# Engineering a nanobody against an Entamoeba small heat shock protein

The target is the putative small heat shock protein C4 of Entamoeba.

Target sequence: MHSQALLRPTPFNPFIQQQRNQKIFVDGKGTGHWAPEIWEPPCELLEADHIYLLKLEVPGIDKKTLSVKYANNWVVITGTRQIEGKIEFTEFLYGTFRREIPLPTDVDGEKIKAKYQDGILAVVIPKKSPMGWVKVDIN

Starting nanobody, numbered sequentially: EVQLVESGGGLVQAGGSLGLSCSASGLTFSRYSFGWYRQAPGKQREFVARIFKTGYTHYADTVKGRFTISRDNAKNTVYLQMNSLKPEDTAVYYCSSILGGRPNYWGQGTLVTVSS

Predicted complex (target, then binder):
């Protein structure tokens, strides 16, 4: 038994599908569409034994505009990327961004920490202790 | 199959009010933000309002204070309440779903005409 999709006569082209769902501005006069007024950076959430690690790809952000907030099992990240010259062509998004990430219920939200380095915003999200132990740092 | 269906468009006098609805099916509604856009004859489609997954809202300057976007996750529906309407608000209004910062589905639109 084989899928109907495997018998389709047209080749699968992800750039054509991208054009139907969200047109890319290619020359200022093409099929262009509005860029999002508030854009969303790519992200990933990684799980380790005692933490979750959330990473956002946010190169070129004005670090003074970065904000990471936690409430109600959400992390909300905002910031701004400014245009710095006359653009001939770009695939970048500019202006304010907002990313809203729901977190698992086992997080210790009061101990969340973030670092911005090399265009990556890394948000370290500790888990709650499963056995009641608290690790005490010795300075 | 994902479908977005707008309704509630029509003719209204300047200063009046009109509520639009956008019913979404074929997607996990709570995982998306949603936006309203509009296109007047001879003009490019423009942003009107966006509602994020947490309920945070953002508006175009031209509609702030007059329009309210909302969502009902239980009904898989996005709303646009338009008050103090002006002839300049005449356009086809489109609902869009947004995932990962990109609009990925569009409705067919509903016409709003504001007479002076």
């Amino acid at each position: 038994m084989h899928s109907q999709a495997l018998l389709r006569p047209t080749p699968f082209n992800p750039f054509i599908q991208q054009q139907r769902n969200q047109k890319i501005f290619v020359d200022g006069k093409g099929t262009g569409h509005w860029a999002p007024e508030i854009w969303e950076p790519p992200c990933e959430l990684l799980e380790a034994d005692h933490i979750y690690l959330l990473k956002l790809e946010v190169p070129g952000i004005d670090k003074k505009t970065l904000s990471v907030k936690y409430a109600n099992n959400w992390v909300v990240i905002t910031g701004t990327r400014q245009i710095e010259g006359k653009i001939e062509f770009t695939e970048f998004l500019y202006g304010t961004f907002r990313r809203e990430i729901p977190l698992p219920t086992d997080v210790d939200g009061e101990k969340i920490k973030a670092k911005y380095q090399d265009g990556i915003l890394a948000v370290v999200i500790p888990k709650k202790s499963p056995m009641g132990w608290v690790k005490v740092d010795i300075n | 199959e994902v479908q977005l269906v707008e309704s509630g468009g029509g003719l209204v006098q300047a200063g009046g009010s009109l509520g639009l609805s956008c019913s979404a099916s074929g997607l996990t509604f709570s995982r998306y933000s949603f936006g309203w856009y509009r296109q007047a004859p001879g003009k490019q489609r423009e942003f009107v309002a966006r509602i994020f997954k947490t309920g945070y809202t953002h508006y175009a300057d031209t509609v702030k204070g007059r329009f309210t976007i909302s969502r009902d996750n239980a009904k898989n529906t996005v709303y646009l309440q338009m008050n103090s309407l002006k002839p300049e608000d005449t356009a086809v209004y489109y609902c869009s779903s947004i995932l990962g910062g990109r609009p990925n589905y569009w409705g067919q639109g509903t016409l709003v005409t504001v007479s002076s």

All structures and binding effects here are computed, and confirming them would take experiments.

## Mutant 1: K53L, Y56A, H58D

The starting nanobody is the first template. In its CDR2, Lys53 lies against target Trp74 and hydrogen-bonds to Glu100, Tyr56 rests on target Arg98, and His58 meets target Glu37 and Ile38. Relative to the template, K53L, Y56A and H58D make the nanobody a far poorer predicted binder. No reliable complex emerges; Ala56 may lose packing, and Asp58 may repel target Glu37.

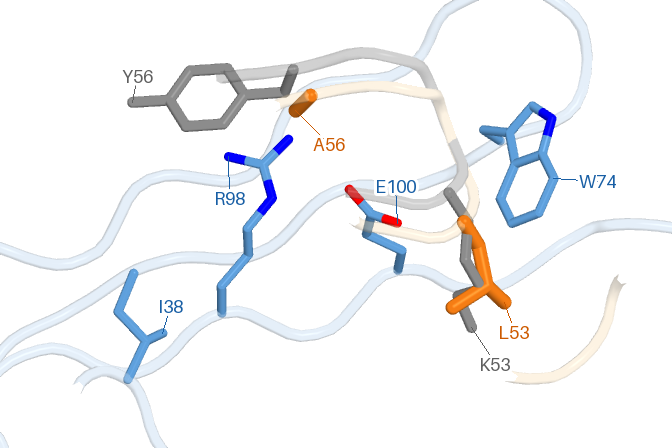
K53L and Y56A, with old side chains gray and new ones orange, near target Ile38, Trp74, Arg98 and Glu100 in blue. The close-ups each come from a single predicted structure, whose polar contacts are dashed; the description keeps to bonds found in a majority of the models.

## Mutant 2: T54K, R102H, P103H

Thr54 in CDR2 contacts target Trp74 and hydrogen-bonds to Glu100 through both backbone and hydroxyl. In CDR3, Arg102 grazes target Gln22 and Pro103 has no lasting partner. The nanobody bearing T54K, R102H and P103H is predicted to engage the target far less tightly than the template does. Its placement is uncertain, but losing the hydroxyl is one plausible cause.

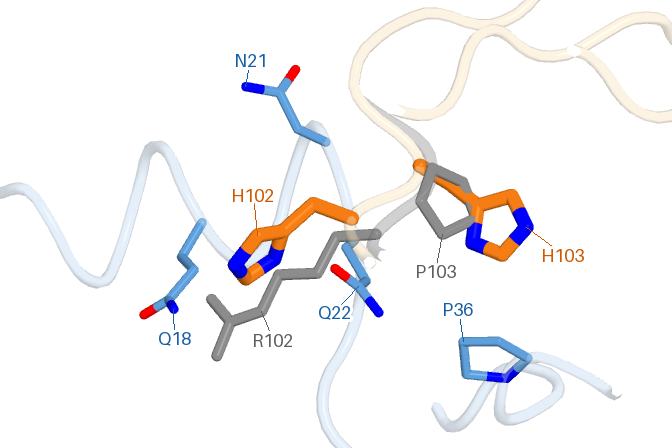
R102H and P103H, overlaid on the template's pose, near target Gln18, Asn21, Gln22 and Pro36.

## Mutant 3: R50H, G101L

Arg50 in CDR2 forms a salt bridge with target Glu40 and hydrogen-bonds to the target's Ile38 backbone. The backbone of CDR3 Gly101 also bonds to Glu40. Together, R50H and G101L severely compromise predicted affinity. No dependable structure results, though histidine, shorter and mostly neutral, probably cannot maintain the salt bridge.

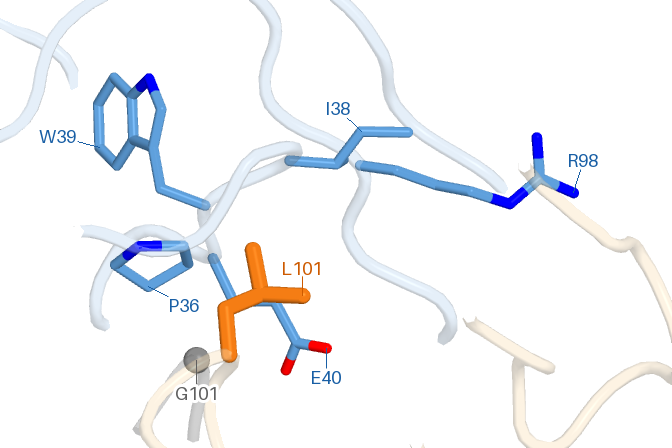
G101L, overlaid on the template's pose, near target Ile38, Trp39 and Glu40.

## Mutant 4: Y56P, H58R, N104D

Tyr56 leans on target Arg98 and His58 on target Glu37 and Ile38, while CDR3 Asn104 makes no persistent contact. If Y56P, H58R and N104D are introduced, binding is expected to weaken greatly. The complex cannot be modelled confidently; proline removes an aromatic ring and may distort CDR2.

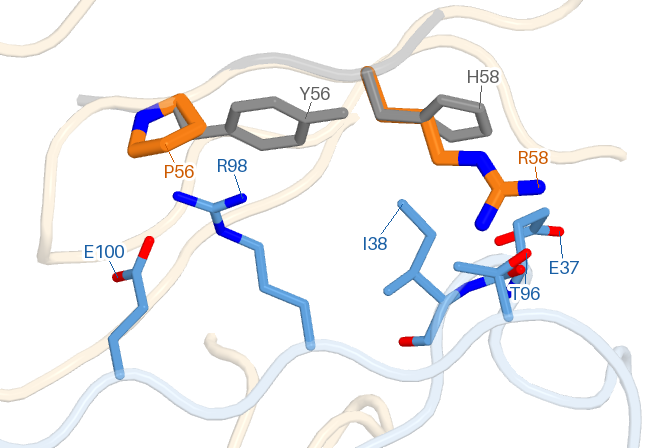
H58R and Y56P, overlaid on the template's pose, near target Glu37, Ile38 and Arg98.

## Mutant 5: G101R

G101R alone replaces the CDR3 glycine whose backbone bonds to target Glu40. Compared with the template, its computed binding is worse. The nanobody shifts, and Arg101 lies against target Pro42 without that bond. Glycine's flexibility may allow a backbone geometry that larger residues disfavor.

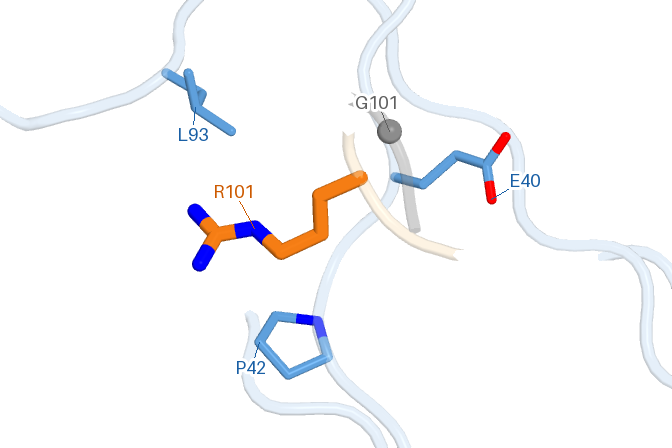
G101R near target Glu40, Pro42 and Leu93.

## Mutant 6: S33N

Ser33 in CDR1 only brushes target Glu40. The predicted effect of S33N is much weaker binding. Asn33 gains a hydrogen bond to Glu40 and the nanobody moves, but these contacts do not explain the loss.

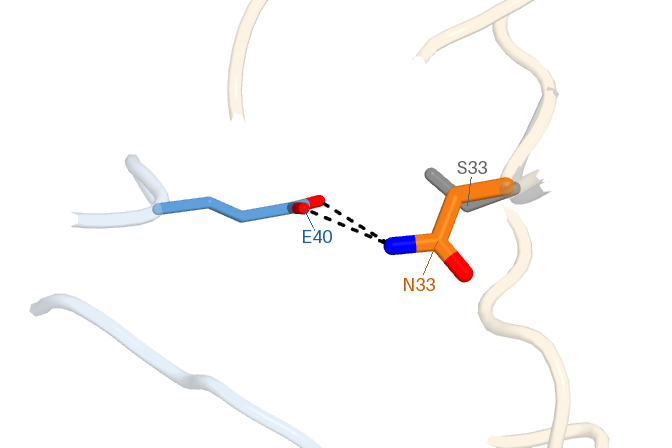
S33N beside target Glu40, with the template overlaid on the new pose.

## Mutant 7: R102N

Arg102 in CDR3 lightly touches target Gln22. Relative to the template, R102N makes the nanobody a roughly equivalent predicted binder. In a shifted pose, Asn102 skims target Gln22, Trp34 and Pro36, suggesting that neither side chain contributes much. The starting nanobody remains the template.

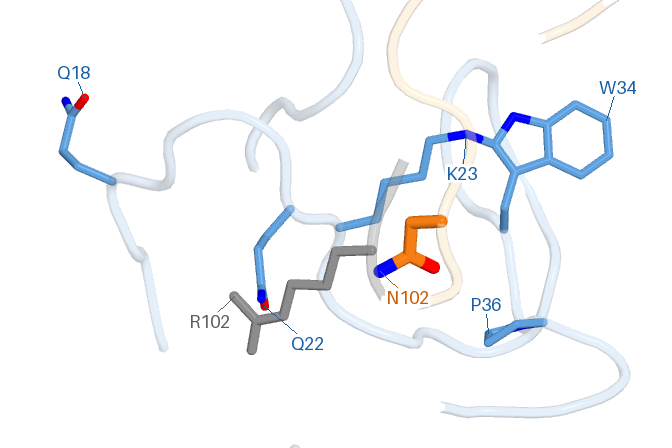
R102N near target Gln22, Trp34 and Pro36.

## Mutant 8: P103K, N104D

Neither Pro103 nor Asn104 in CDR3 contacts the target consistently. The nanobody bearing P103K and N104D is predicted to engage the target more tightly than the template does.

Lys103 forms a salt bridge with target Glu37, while Asp104 finds no partner. As the nanobody resettles, its framework Tyr37 packs against and hydrogen-bonds to that glutamate, and its Phe52 reaches target Glu40. Charge pairing plausibly helps, although neither substitution is tested alone. Both enter the template.

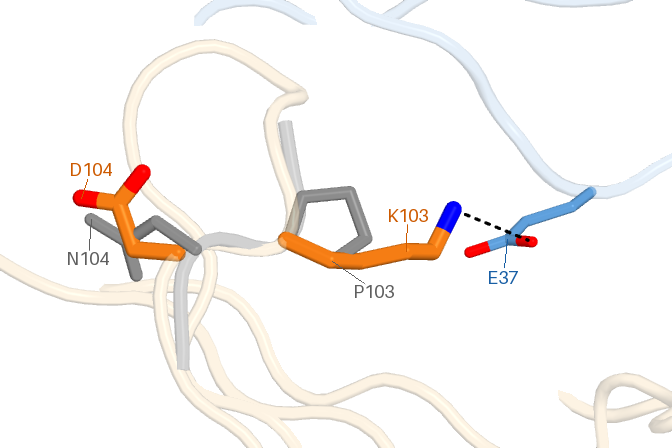
P103K and N104D with target Glu37, the previous template overlaid on the new pose.

## Mutant 9: Y56F

Tyr56 in CDR2 rests against target Arg98. The Y56F substitution leaves predicted affinity about unchanged. Phe56 keeps the contact despite a shift in pose, so the ring probably matters more than the hydroxyl. The template retains tyrosine.

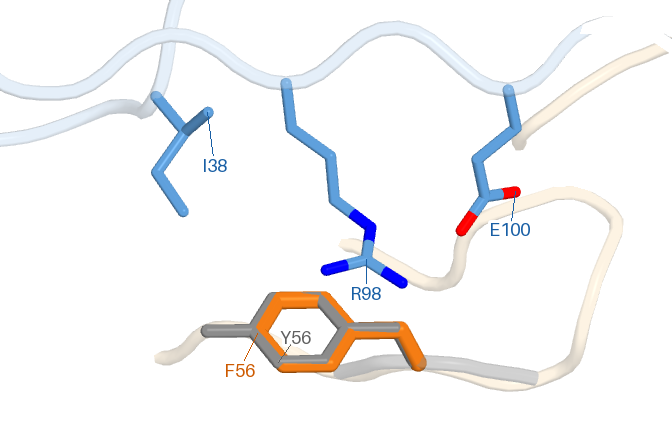
Y56F near target Ile38, Arg98 and Glu100, with the template overlaid on the new pose.

## Mutant 10: F52K, H58V, G100N

In CDR2, Phe52 nestles among target Ile38, Glu40, Arg98 and Glu100, and His58 also meets Ile38. CDR3 Gly100 grazes target Glu40 and Arg99. If F52K, H58V and G100N are introduced, binding is expected to weaken sharply. No trustworthy pose is found; flexible lysine may be a poor replacement for a broad aromatic surface.

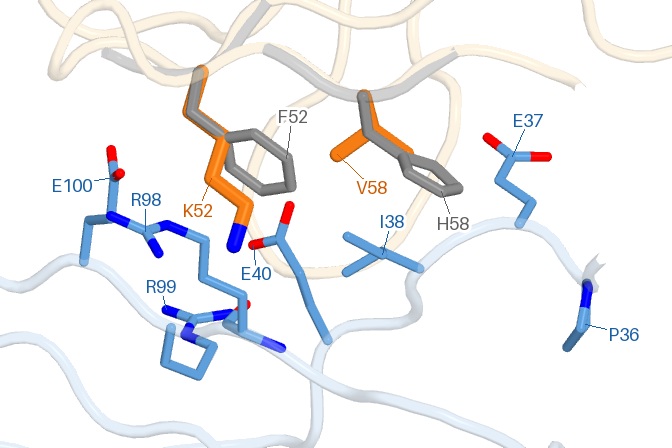
F52K and H58V, overlaid on the template's pose, near target Ile38, Glu40, Arg98 and Glu100.

## Mutant 11: Y56S, K103P

Y56S removes the CDR2 ring lying on target Arg98, and K103P reverts the CDR3 lysine paired with target Glu37. Against the template, computed binding is far worse.

Ser56 only brushes target Arg98 and Glu100, and Pro103 grazes target Phe25. The nanobody shifts, bringing its Arg102 against target Trp34, but its Tyr37 releases target Glu37 and its Phe52 leaves target Glu40. The missing ring and salt bridge may both contribute.

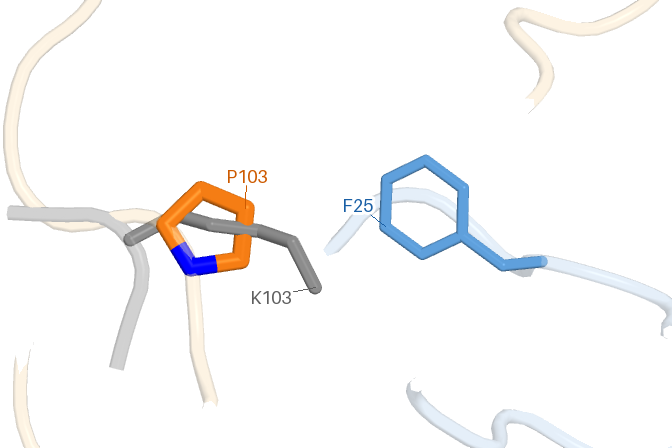
K103P near target Phe25, with the template overlaid on the new pose.

## Mutant 12: K53M

Lys53 in CDR2 lies against target Trp74 and Glu100, hydrogen-bonding to the latter through backbone and side chain. The predicted effect of K53M is stronger binding. In an adjusted pose, Met53 keeps the packing and backbone bond but loses the side-chain bond. Methionine probably suits the tryptophan ring while avoiding the cost of partly burying a charge. K53M joins the template.

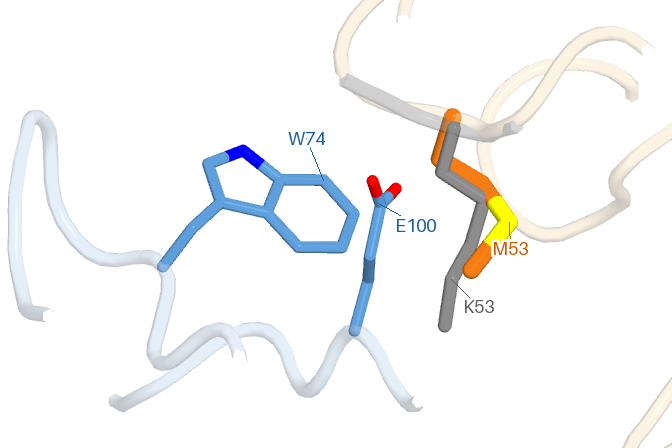
K53M beside target Trp74 and Glu100, with the previous template overlaid on the new pose.

## Mutant 13: H58F, G101R

His58 in CDR2 now hydrogen-bonds to the target's Pro36 backbone and contacts Ile38; the backbone of CDR3 Gly101 still bonds to target Glu40. Relative to the template, H58F and G101R make the nanobody a poorer predicted binder.

Phe58 meets target Glu37 and Ile38. Arg101 lies along target Glu40, Pro41 and Pro42 and bonds to the Glu40 backbone. These gains apparently fail to offset losing the original hydrogen bonds, and the template stands.

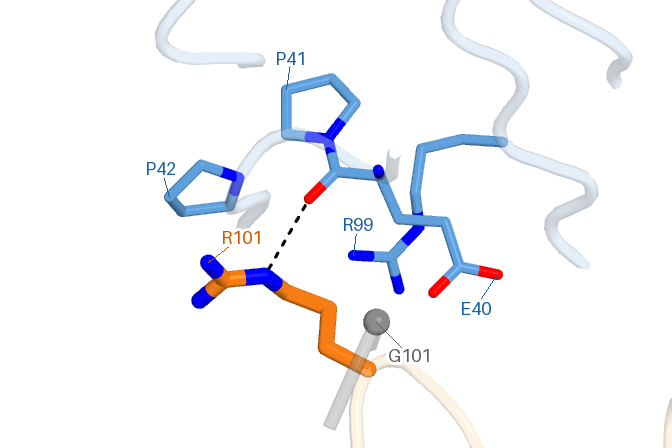
G101R near target Glu40, Pro41, Pro42 and Arg99.

## Mutant 14: S33N, R50K, H58N

CDR1 Ser33 grazes target Glu40. In CDR2, Arg50 forms salt bridges with target Glu37 and Glu40, and His58 engages target Pro36 and Ile38. Together, S33N, R50K and H58N boost predicted affinity, and all are carried forward.

Asn33 hydrogen-bonds to target Glu40. Lys50 keeps the salt bridges, packs against target Glu37 and bonds to the Ile38 backbone, while Asn58 bonds to the backbones of target Pro36 and Ile38. This richer polar network may explain the gain, but no single substitution can be credited. S33N alone was strongly unfavorable in the starting nanobody, so its effect may depend on its surroundings.

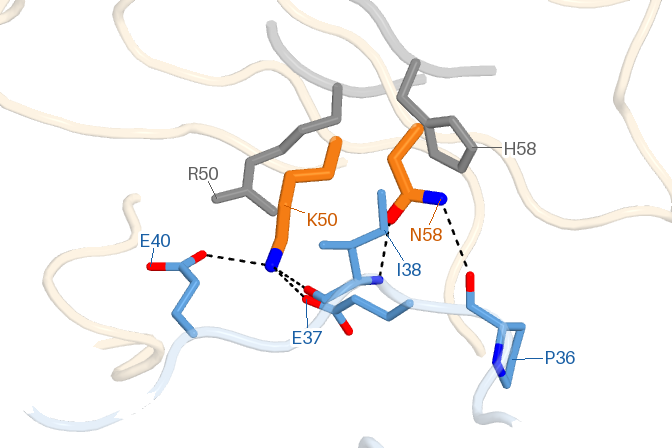
R50K and H58N near target Pro36, Glu37, Ile38 and Glu40.

## Mutant 15: N58M, I98N

Asn58 in CDR2 bonds to the target backbone at Pro36 and Ile38, while CDR3 Ile98 scarcely reaches target Glu37 and Glu40. If N58M and I98N are introduced, binding is expected to weaken greatly, so neither is kept.

Met58 retains only packing against target Ile38. In the shifted complex, nanobody Asn98 bonds to target Glu40, and the nanobody's Leu99 backbone to target Arg99. However, Lys50 loses its packing on target Glu37 and its bond to Ile38, and Gly101 releases target Glu40. Disruption of this network probably outweighs the new bonds.

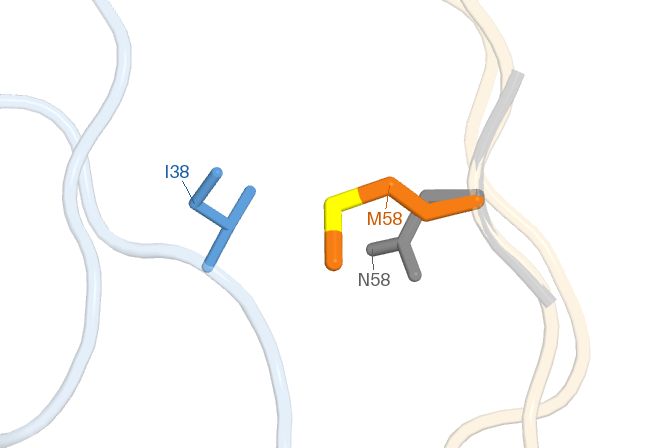
N58M beside target Ile38, with the template overlaid on the new pose.

## What the target wants from a binder

The best design is mutant 14, carrying S33N, R50K, K53M, H58N, P103K and N104D. Its interface is confidently modelled, and its predicted binding far exceeds that of the starting nanobody.

Final sequence: EVQLVESGGGLVQAGGSLGLSCSASGLTFSRYNFGWYRQAPGKQREFVAKIFMTGYTNYADTVKGRFTISRDNAKNTVYLQMNSLKPEDTAVYYCSSILGGRKDYWGQGTLVTVSS

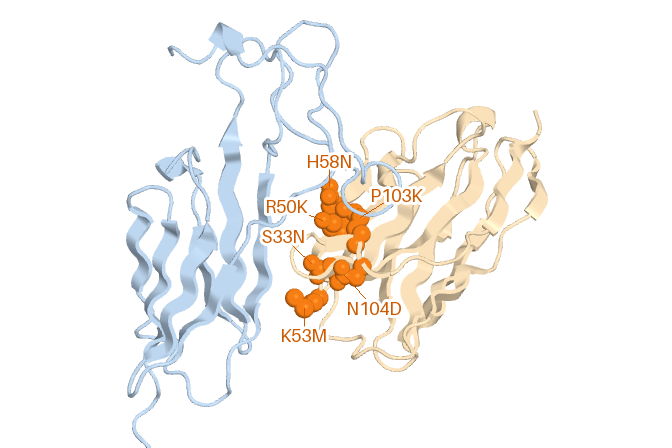
The final complex, with the target pale blue, the nanobody pale orange and the substituted side chains as orange spheres.

Along the target's acidic loop from Pro36 to Glu40, the predictions favor positive charges at nanobody positions 50 and 103, hydrogen-bonding side chains at 37 and 58, and glycine at 101. Framework Phe47 adds packing. Against the target's strand residues Trp74, Arg98 and Glu100, they favor aromatic rings at nanobody positions 52 and 56, methionine at 53 and hydrogen-bonding threonine at 54.

The predictions argue against bulky residues at 101 and against introducing Asn33 alone. Less certainly, because the evidence comes from combined substitutions, they disfavor nonpolar residues at 58 and the loss of either CDR2 ring at 52 or 56.